# Side-chain replacements in a minibinder against a Roadblock/LAMTOR2 protein

The target was a Roadblock/LAMTOR2 domain-containing protein from Gammaproteobacteria.

Target sequence: MAENKVSVLTPKVIKLAAARELDKLMSVATGIESAVLTTEDGFEVAFKSTDETVDPSKLAAMASSLSAISNMSICETNLGTEYNSIIIESDKGYIVIMDIDNEAFPMILNVVASKNAVLGQILYHARAVVDAFNSKV

Starting binder sequence: NEARRERRRRAILGALPFVLEVQRRRAEAVNERRKRRARREYEEALRRGLRASREAYEAEIREIRESYEDGAIEMERILREVFQENADR

Folding the sequences together gives this model.
Amino acid sequence: MAENKVSVLTPKVIKLAAARELDKLMSVATGIESAVLTTEDGFEVAFKSTDETVDPSKLAAMASSLSAISNMSICETNLGTEYNSIIIESDKGYIVIMDIDNEAFPMILNVVASKNAVLGQILYHARAVVDAFNSKV
Amino acid sequence: NEARRERRRRAILGALPFVLEVQRRRAEAVNERRKRRARREYEEALRRGLRASREAYEAEIREIRESYEDGAIEMERILREVFQENADR
Repeated sequence: MAENKVSVLTPKVIKLAAARELDKLMSVATGIESAVLTTEDGFEVAFKSTDETVDPSKLAAMASSLSAISNMSICETNLGTEYNSIIIESDKGYIVIMDIDNEAFPMILNVVASKNAVLGQILYHARAVVDAFNSKV
Repeated sequence: NEARRERRRRAILGALPFVLEVQRRRAEAVNERRKRRARREYEEALRRGLRASREAYEAEIREIRESYEDGAIEMERILREVFQENADR
């Protein structure tokens, strides 16, 4: 895969850790079709998918945009300054987006799952990825 | 019908300027954070008496700026493509 020039600012250690976490996520949860970890400004850090036709750059851009709008909504309703998770349910499946509040390298996790996935399982394992990267004590 | 399709198309494309502006602000915030971190690290090295290279710091700032500029162009291209493709469906 050709490396995107924008992504070269991501430390190699972060890219490797992200790839490992996504491999783990894909292996432990049934029904996950794709997952991407992105920078806050919407560029791919790591991506795994069962469908080779999925475009990770589009998923990353949409996750970043949804994340930003959701933080605005949380702030405007006095529920804090940041969302914890976004869950979008359709007839065909789920999109789950979670914020990774790592001081050195914040990221966004975006998980796409089929309807045969168990949402609680998806949330549990997605949270485990987030916890692996959170720097807050 | 055709009227419903046109309303949907208009709604999707009408939201694009707002989404582009939100994304632009997010990218700006990321860029500023990266510059602040680079400056803090350079200043801390100087305070601790460690040899710090102004040239290396300035090169890092240039790289951050170039990534921000290149990233802004690419992100706008991606978002316009996604919105247009969806509007055409």

All structures and effects on binding described here came from computed models of the complex, not from measurements.

## Trial 1: A27S

A27, in the binder's first helix, only grazed target D41. With serine there, predicted affinity was far lower, and the starting design remained the current lead. The variant could not be placed reliably, so no contacts explained the result. A hydroxyl may have been costly to accommodate, and serine also favors helices less than alanine does.

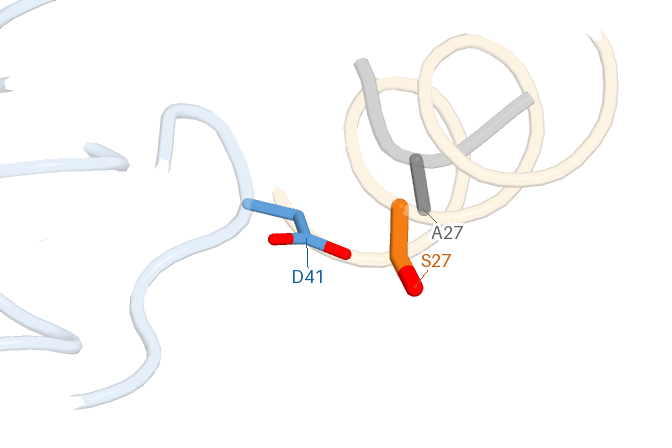
A27S beside target D41, with the old side chain in gray, the new one in orange and the target in blue. These views use one predicted model apiece and draw its polar contacts as dashes; the description keeps to bonds found in a majority of the models.

## Trial 2: I78K

In the binder's second helix, I78 rested against target S57 and K58. Lysine was strongly disfavored by the calculation and was dropped. No dependable binding arrangement emerged. Exchanging a hydrophobic side chain for a positive one beside target K58 plausibly cost packing and added repulsion.

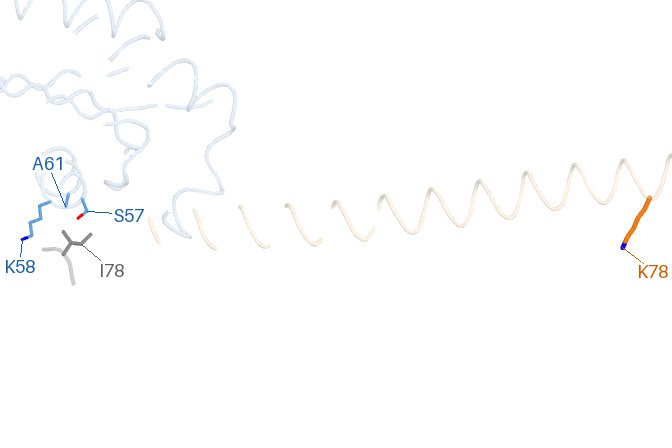
I78K overlaid on the earlier design's pose, with target S57, K58 and A61.

## Trial 3: E81R

One turn along, binder E81 lay against target K58 and formed a salt bridge with it. Reversing the charge left predicted affinity about the same, and E81 stayed. The arginine sat near the like charge of target K58 but paired with target D55, which may have offset the loss.

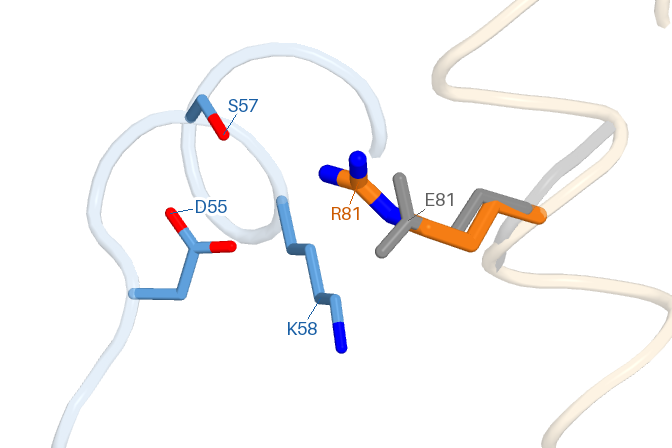
E81R with target D55, S57 and K58.

## Trial 4: R37Y

R37, in the binder's first helix, touched target loop residue A104 and hydrogen-bonded to its backbone. The tyrosine variant was predicted to bind better and became the current lead. Y37 kept the packing without the hydrogen bond, while binder R40 gained a salt bridge to target E103. The benefit may have come partly from the ring and partly from this neighboring pair.

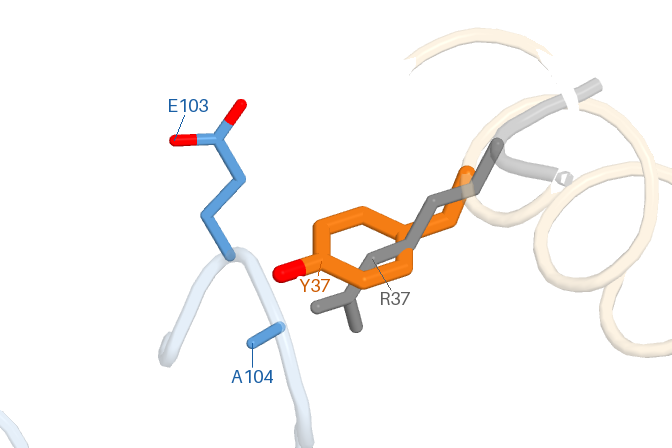
R37Y with target E103 and A104.

## Trial 5: Q23T, R26H and E85Q

Binder Q23 hydrogen-bonded to target S64, S65 and the D41 backbone. Binder R26 touched target E40, S67 and A68, with hydrogen bonds to S67 and the E40 and S64 backbones. On the second helix, E85 paired with target K58.

Together, the replacements were expected to reduce affinity sharply, and none was kept. The variant's position on the target was uncertain. Threonine and histidine may have been too short to maintain the hydrogen bonds, but no single replacement could be blamed.

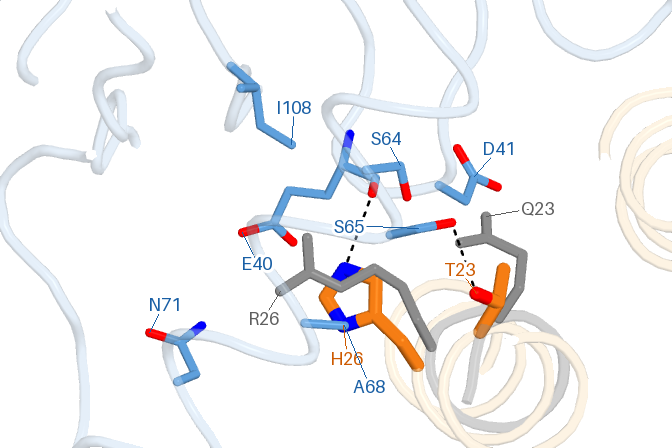
R26H and Q23T with target residues including E40, D41, S64 and S65.

## Trial 6: S67A

The binder's S67, in its second helix, touched target K5 and L9 and hydrogen-bonded to the K5 backbone. Alanine was predicted to stabilize the complex and joined R37Y in the current lead. It nestled against target K5, V6 and L9. Valine, leucine and the carbon stem of lysine offer a largely nonpolar surface, which probably suited a methyl group better than a hydroxyl. Alanine's preference for helices may also have helped.

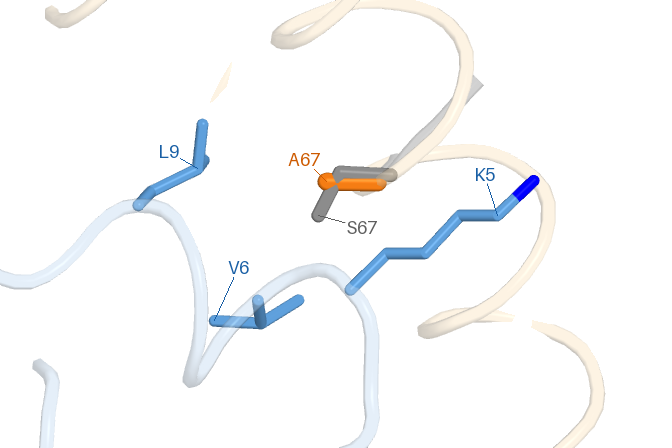
Binder S67A with target K5, V6 and L9.

## Trial 7: M75Q, F83S and E85D

Along the binder's second helix, M75 lay on target G42, F43 and A61, F83 had no lasting target contact, and E85 paired with target K58. This combination was predicted to bind much worse and was set aside.

Q75 kept the same neighbors and added a hydrogen bond to the target's G42 backbone, and D85 kept the salt bridge. Elsewhere, binder V22 lost target M72, binder Q23 lost its bond to target S65, and binder R40 lost target E103. Making two hydrophobic residues polar may have shifted the helices, though the individual effects were not separated.

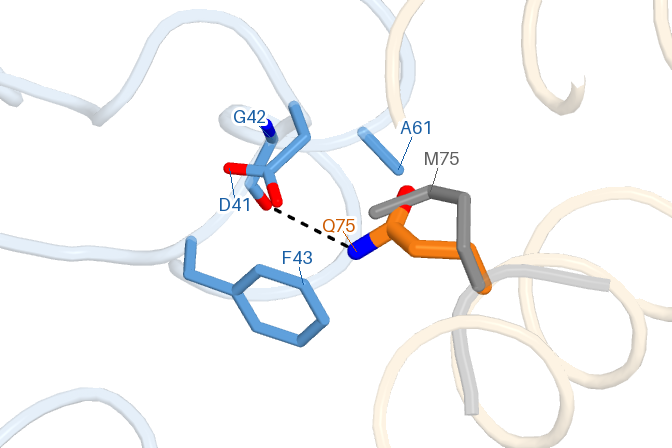
M75Q with target D41, G42, F43 and A61.

## Trial 8: R51G, E60Q and E63L

Neither R51, in a binder loop, nor E60, in the second helix, touched the target consistently, and binder E63 only brushed target L9. The calculation favored the combination, and all three replacements entered the current lead.

G51 still had no steady partner, while Q60 and L63 made only glancing contact with target L9. These contacts did not explain the gain. Easier turning of the loop or less charge near target L9 might have contributed.

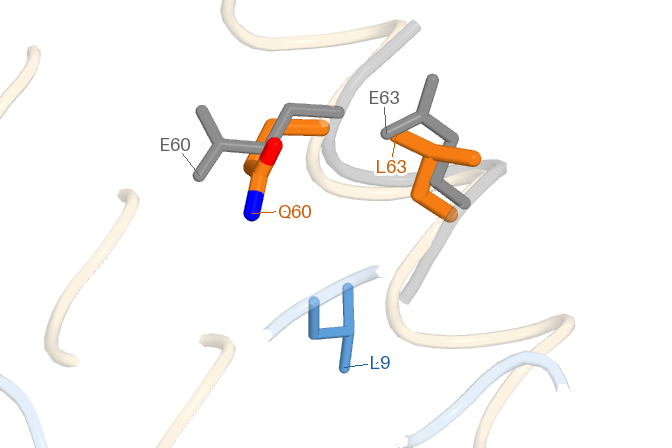
E63L and E60Q with target L9.

## Trial 9: D70P

D70, in the binder's second helix, leaned on target K5 and formed a salt bridge with it. Proline was predicted to destabilize the complex severely and was rejected.

P70 made no lasting target contact. Binder R34 lost target L9 and binder E74 lost target F43, while binder F18 gained target M72 and binder Y68 gained target L9 and F43. Proline lacks the backbone hydrogen that a helix needs, so a distorted helix probably caused this rearrangement.

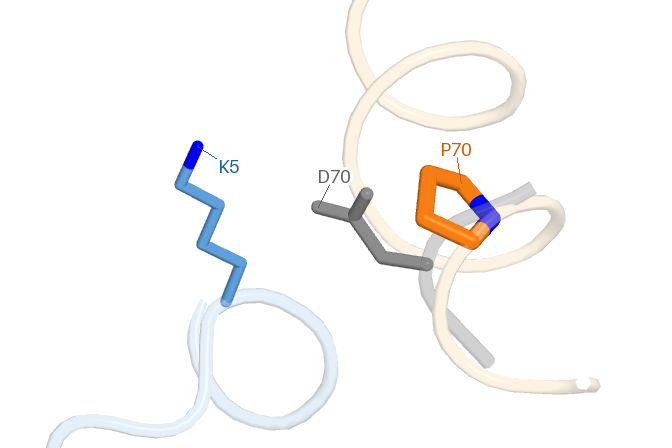
D70P with target K5.

## Trial 10: Q23E, Y37W and E85N

Binder Q23 bonded to target S64, S65 and the D41 backbone, binder Y37 covered target E103 and A104, and binder E85 paired with target K58. Predicted affinity was lower after these replacements, so the current lead stood.

W37 kept the same partners, but N85 scarcely reached target K58. E23 held both serines yet lost the bond to the D41 backbone, perhaps because glutamate cannot donate a hydrogen bond as glutamine does. Binder R26 gained packing against target D41, while binder V22 and D70 lost theirs against target M72 and K5, respectively. Any of these losses could have contributed.

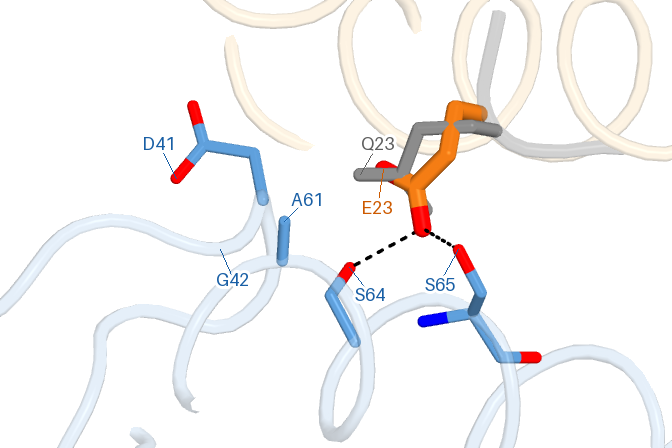
Q23E with target D41, G42, A61, S64 and S65.

## Trial 11: V30H, G71Y and V82D

On the binder's first helix, V30 sat against target E40 and D41. On the second, G71 lightly touched target V6 and F43, and V82 met target K58 and M62. The variant was predicted to bind far worse and was discarded.

The modelling gave no trustworthy complex. Tyrosine may have overfilled the space left by glycine, or the polar replacements may have spoiled the packing that the valines supplied.

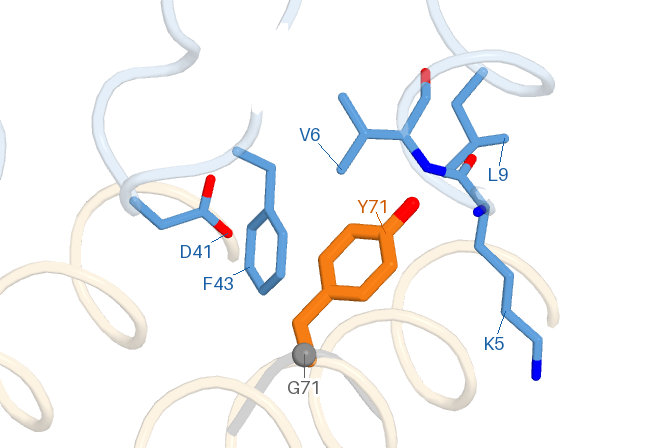
G71Y with target K5, V6, L9, D41 and F43.

## Trial 12: D70E

Binder D70, which touched target K5 and formed a salt bridge with it, was lengthened by one carbon. The calculation showed no clear preference, and aspartate stayed. E70 kept the packing but lost the salt bridge. This suggested that the bridge was dispensable and that proline's effect had come mainly through the backbone.

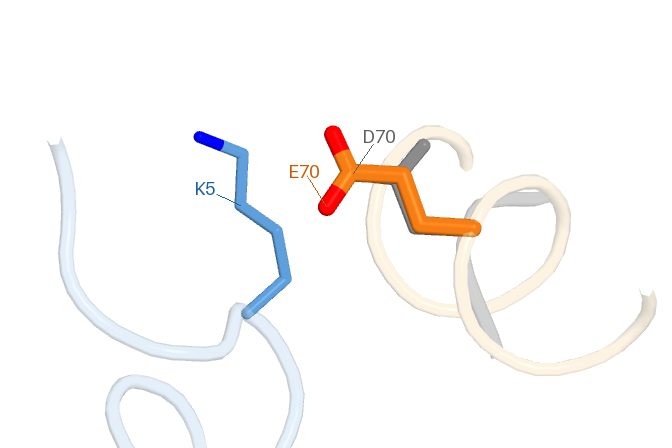
D70E with target K5.

## Trial 13: R26L

In the current lead, first-helix R26 lay against target S67 and A68 and hydrogen-bonded to that serine. Predicted affinity was essentially unchanged with leucine, which was not adopted. L26 rested on target S64 instead, so nonpolar packing apparently could stand in for the arginine's contacts.

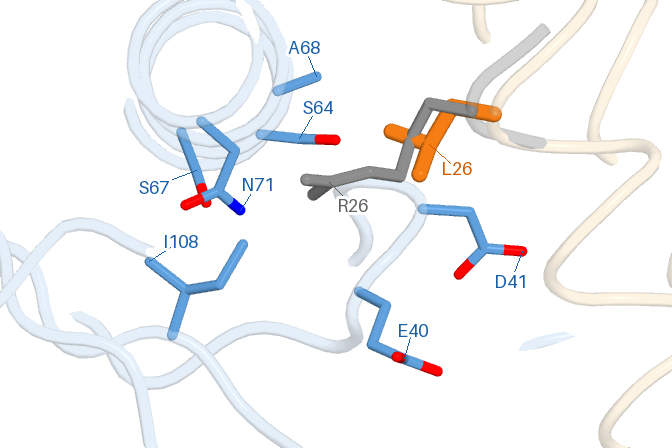
R26L with target residues including S64, S67 and A68.

## Trial 14: R34G

R34, in the binder's first helix, touched target L9 and formed a salt bridge with target D41. Glycine was expected to reduce affinity greatly, and arginine was retained. G34 had no persistent target contact, although binder F18 and R26 gained packing against target M72 and D41, respectively. The lost contacts and glycine's tendency to loosen helices were both plausible causes.

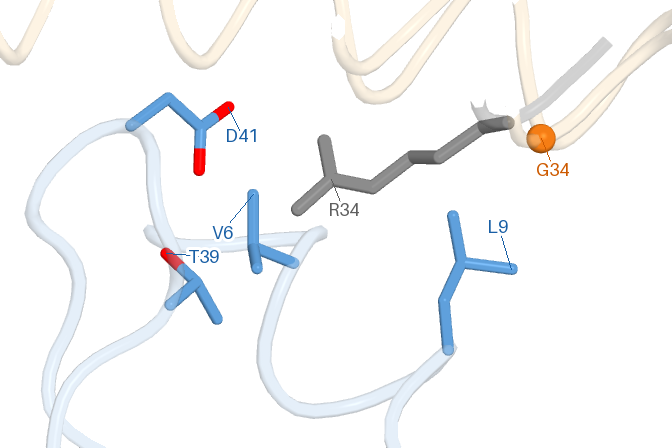
R34G with target V6, L9, T39 and D41.

## Trial 15: R33A, R34I and Y37L

On the binder's first helix, R33 touched target P106, R34 engaged target L9 and D41, and Y37 lay over target E103 and A104. The calculation heavily disfavored this set, leaving the current lead in place.

A33 and I34 had no steady partners, L37 just skimmed target A104, and binder D70 lost its packing against target K5. The shorter side chains probably could not reach the target's loops. The result agreed with a role for R34 but did not isolate it.

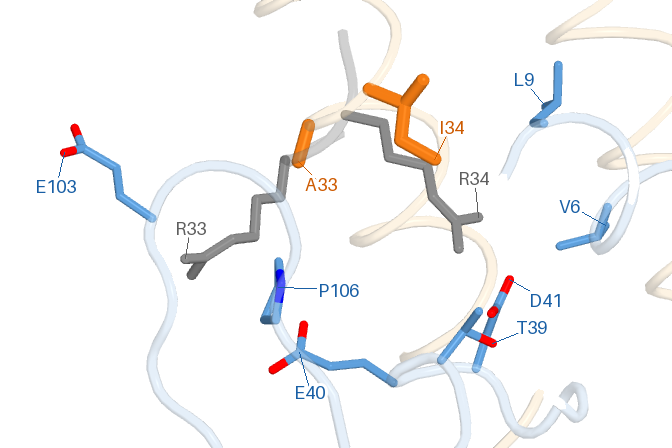
R34I and R33A with target residues including L9, D41 and P106.

## Trial 16: R40K

Binder R40, in the first helix, formed a salt bridge with target E103. The lysine variant was predicted to bind about equally well, and R40 stayed. K40 made the same bridge, suggesting that either long, positive side chain could serve.

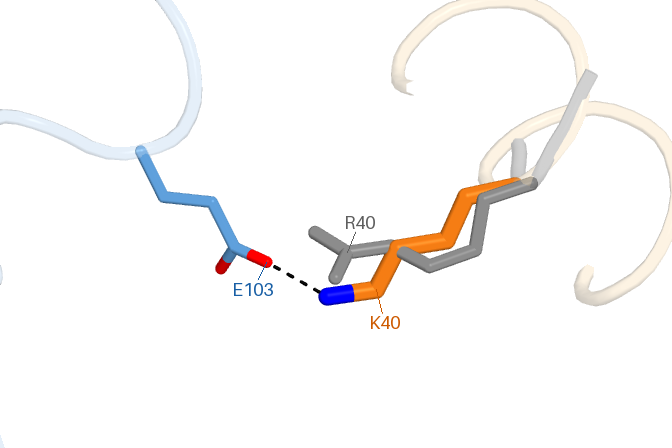
Binder R40K with target E103.

## The final design: R37Y, R51G, E60Q, E63L and S67A

The best design was the one from trial 8, and its predicted affinity was far higher than that of the start.

Final binder sequence: NEARRERRRRAILGALPFVLEVQRRRAEAVNERRKRYARREYEEALRRGLGASREAYEAQIRLIREAYEDGAIEMERILREVFQENADR

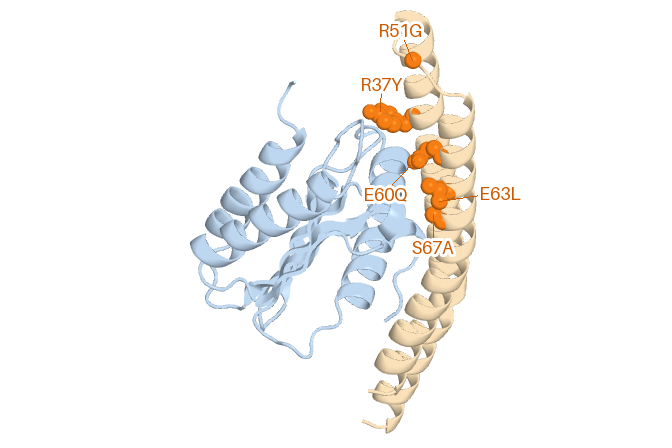
The final complex, with the target in pale blue, the binder in pale orange and side chains that differ from the start as orange spheres.

## What this target wants from a binder

On the binder's first helix, the predictions favored alanine at 27, arginine at 34 against target D41, and tyrosine at 37 over target E103 and A104. Position 40 accepted arginine or lysine, and 26 accepted arginine or leucine. Binder Q23 supplied hydrogen bonds to target S64, S65 and D41, although it was only replaced in combinations. Binder F18 and V22 covered the hydrophobic patch of target I69 and M72 but were never varied.

On the second helix, the predictions favored alanine at 67 against target K5, V6 and L9, and hydrophobic isoleucine at 78 beside target K58. Grouped replacements gave weaker support for keeping binder G71 small and M75 and V82 nonpolar, like V30 on the first helix. Binder G51, Q60 and L63 were favored as a set. The salt bridges from binder D70 and E81 could each be lost or exchanged at little predicted cost.

The predictions argued against proline at 70, glycine at 34, serine at 27 and lysine at 78 and, more tentatively, against making the binder's hydrophobic contacts polar or shortening the side chains that reached the target's loops.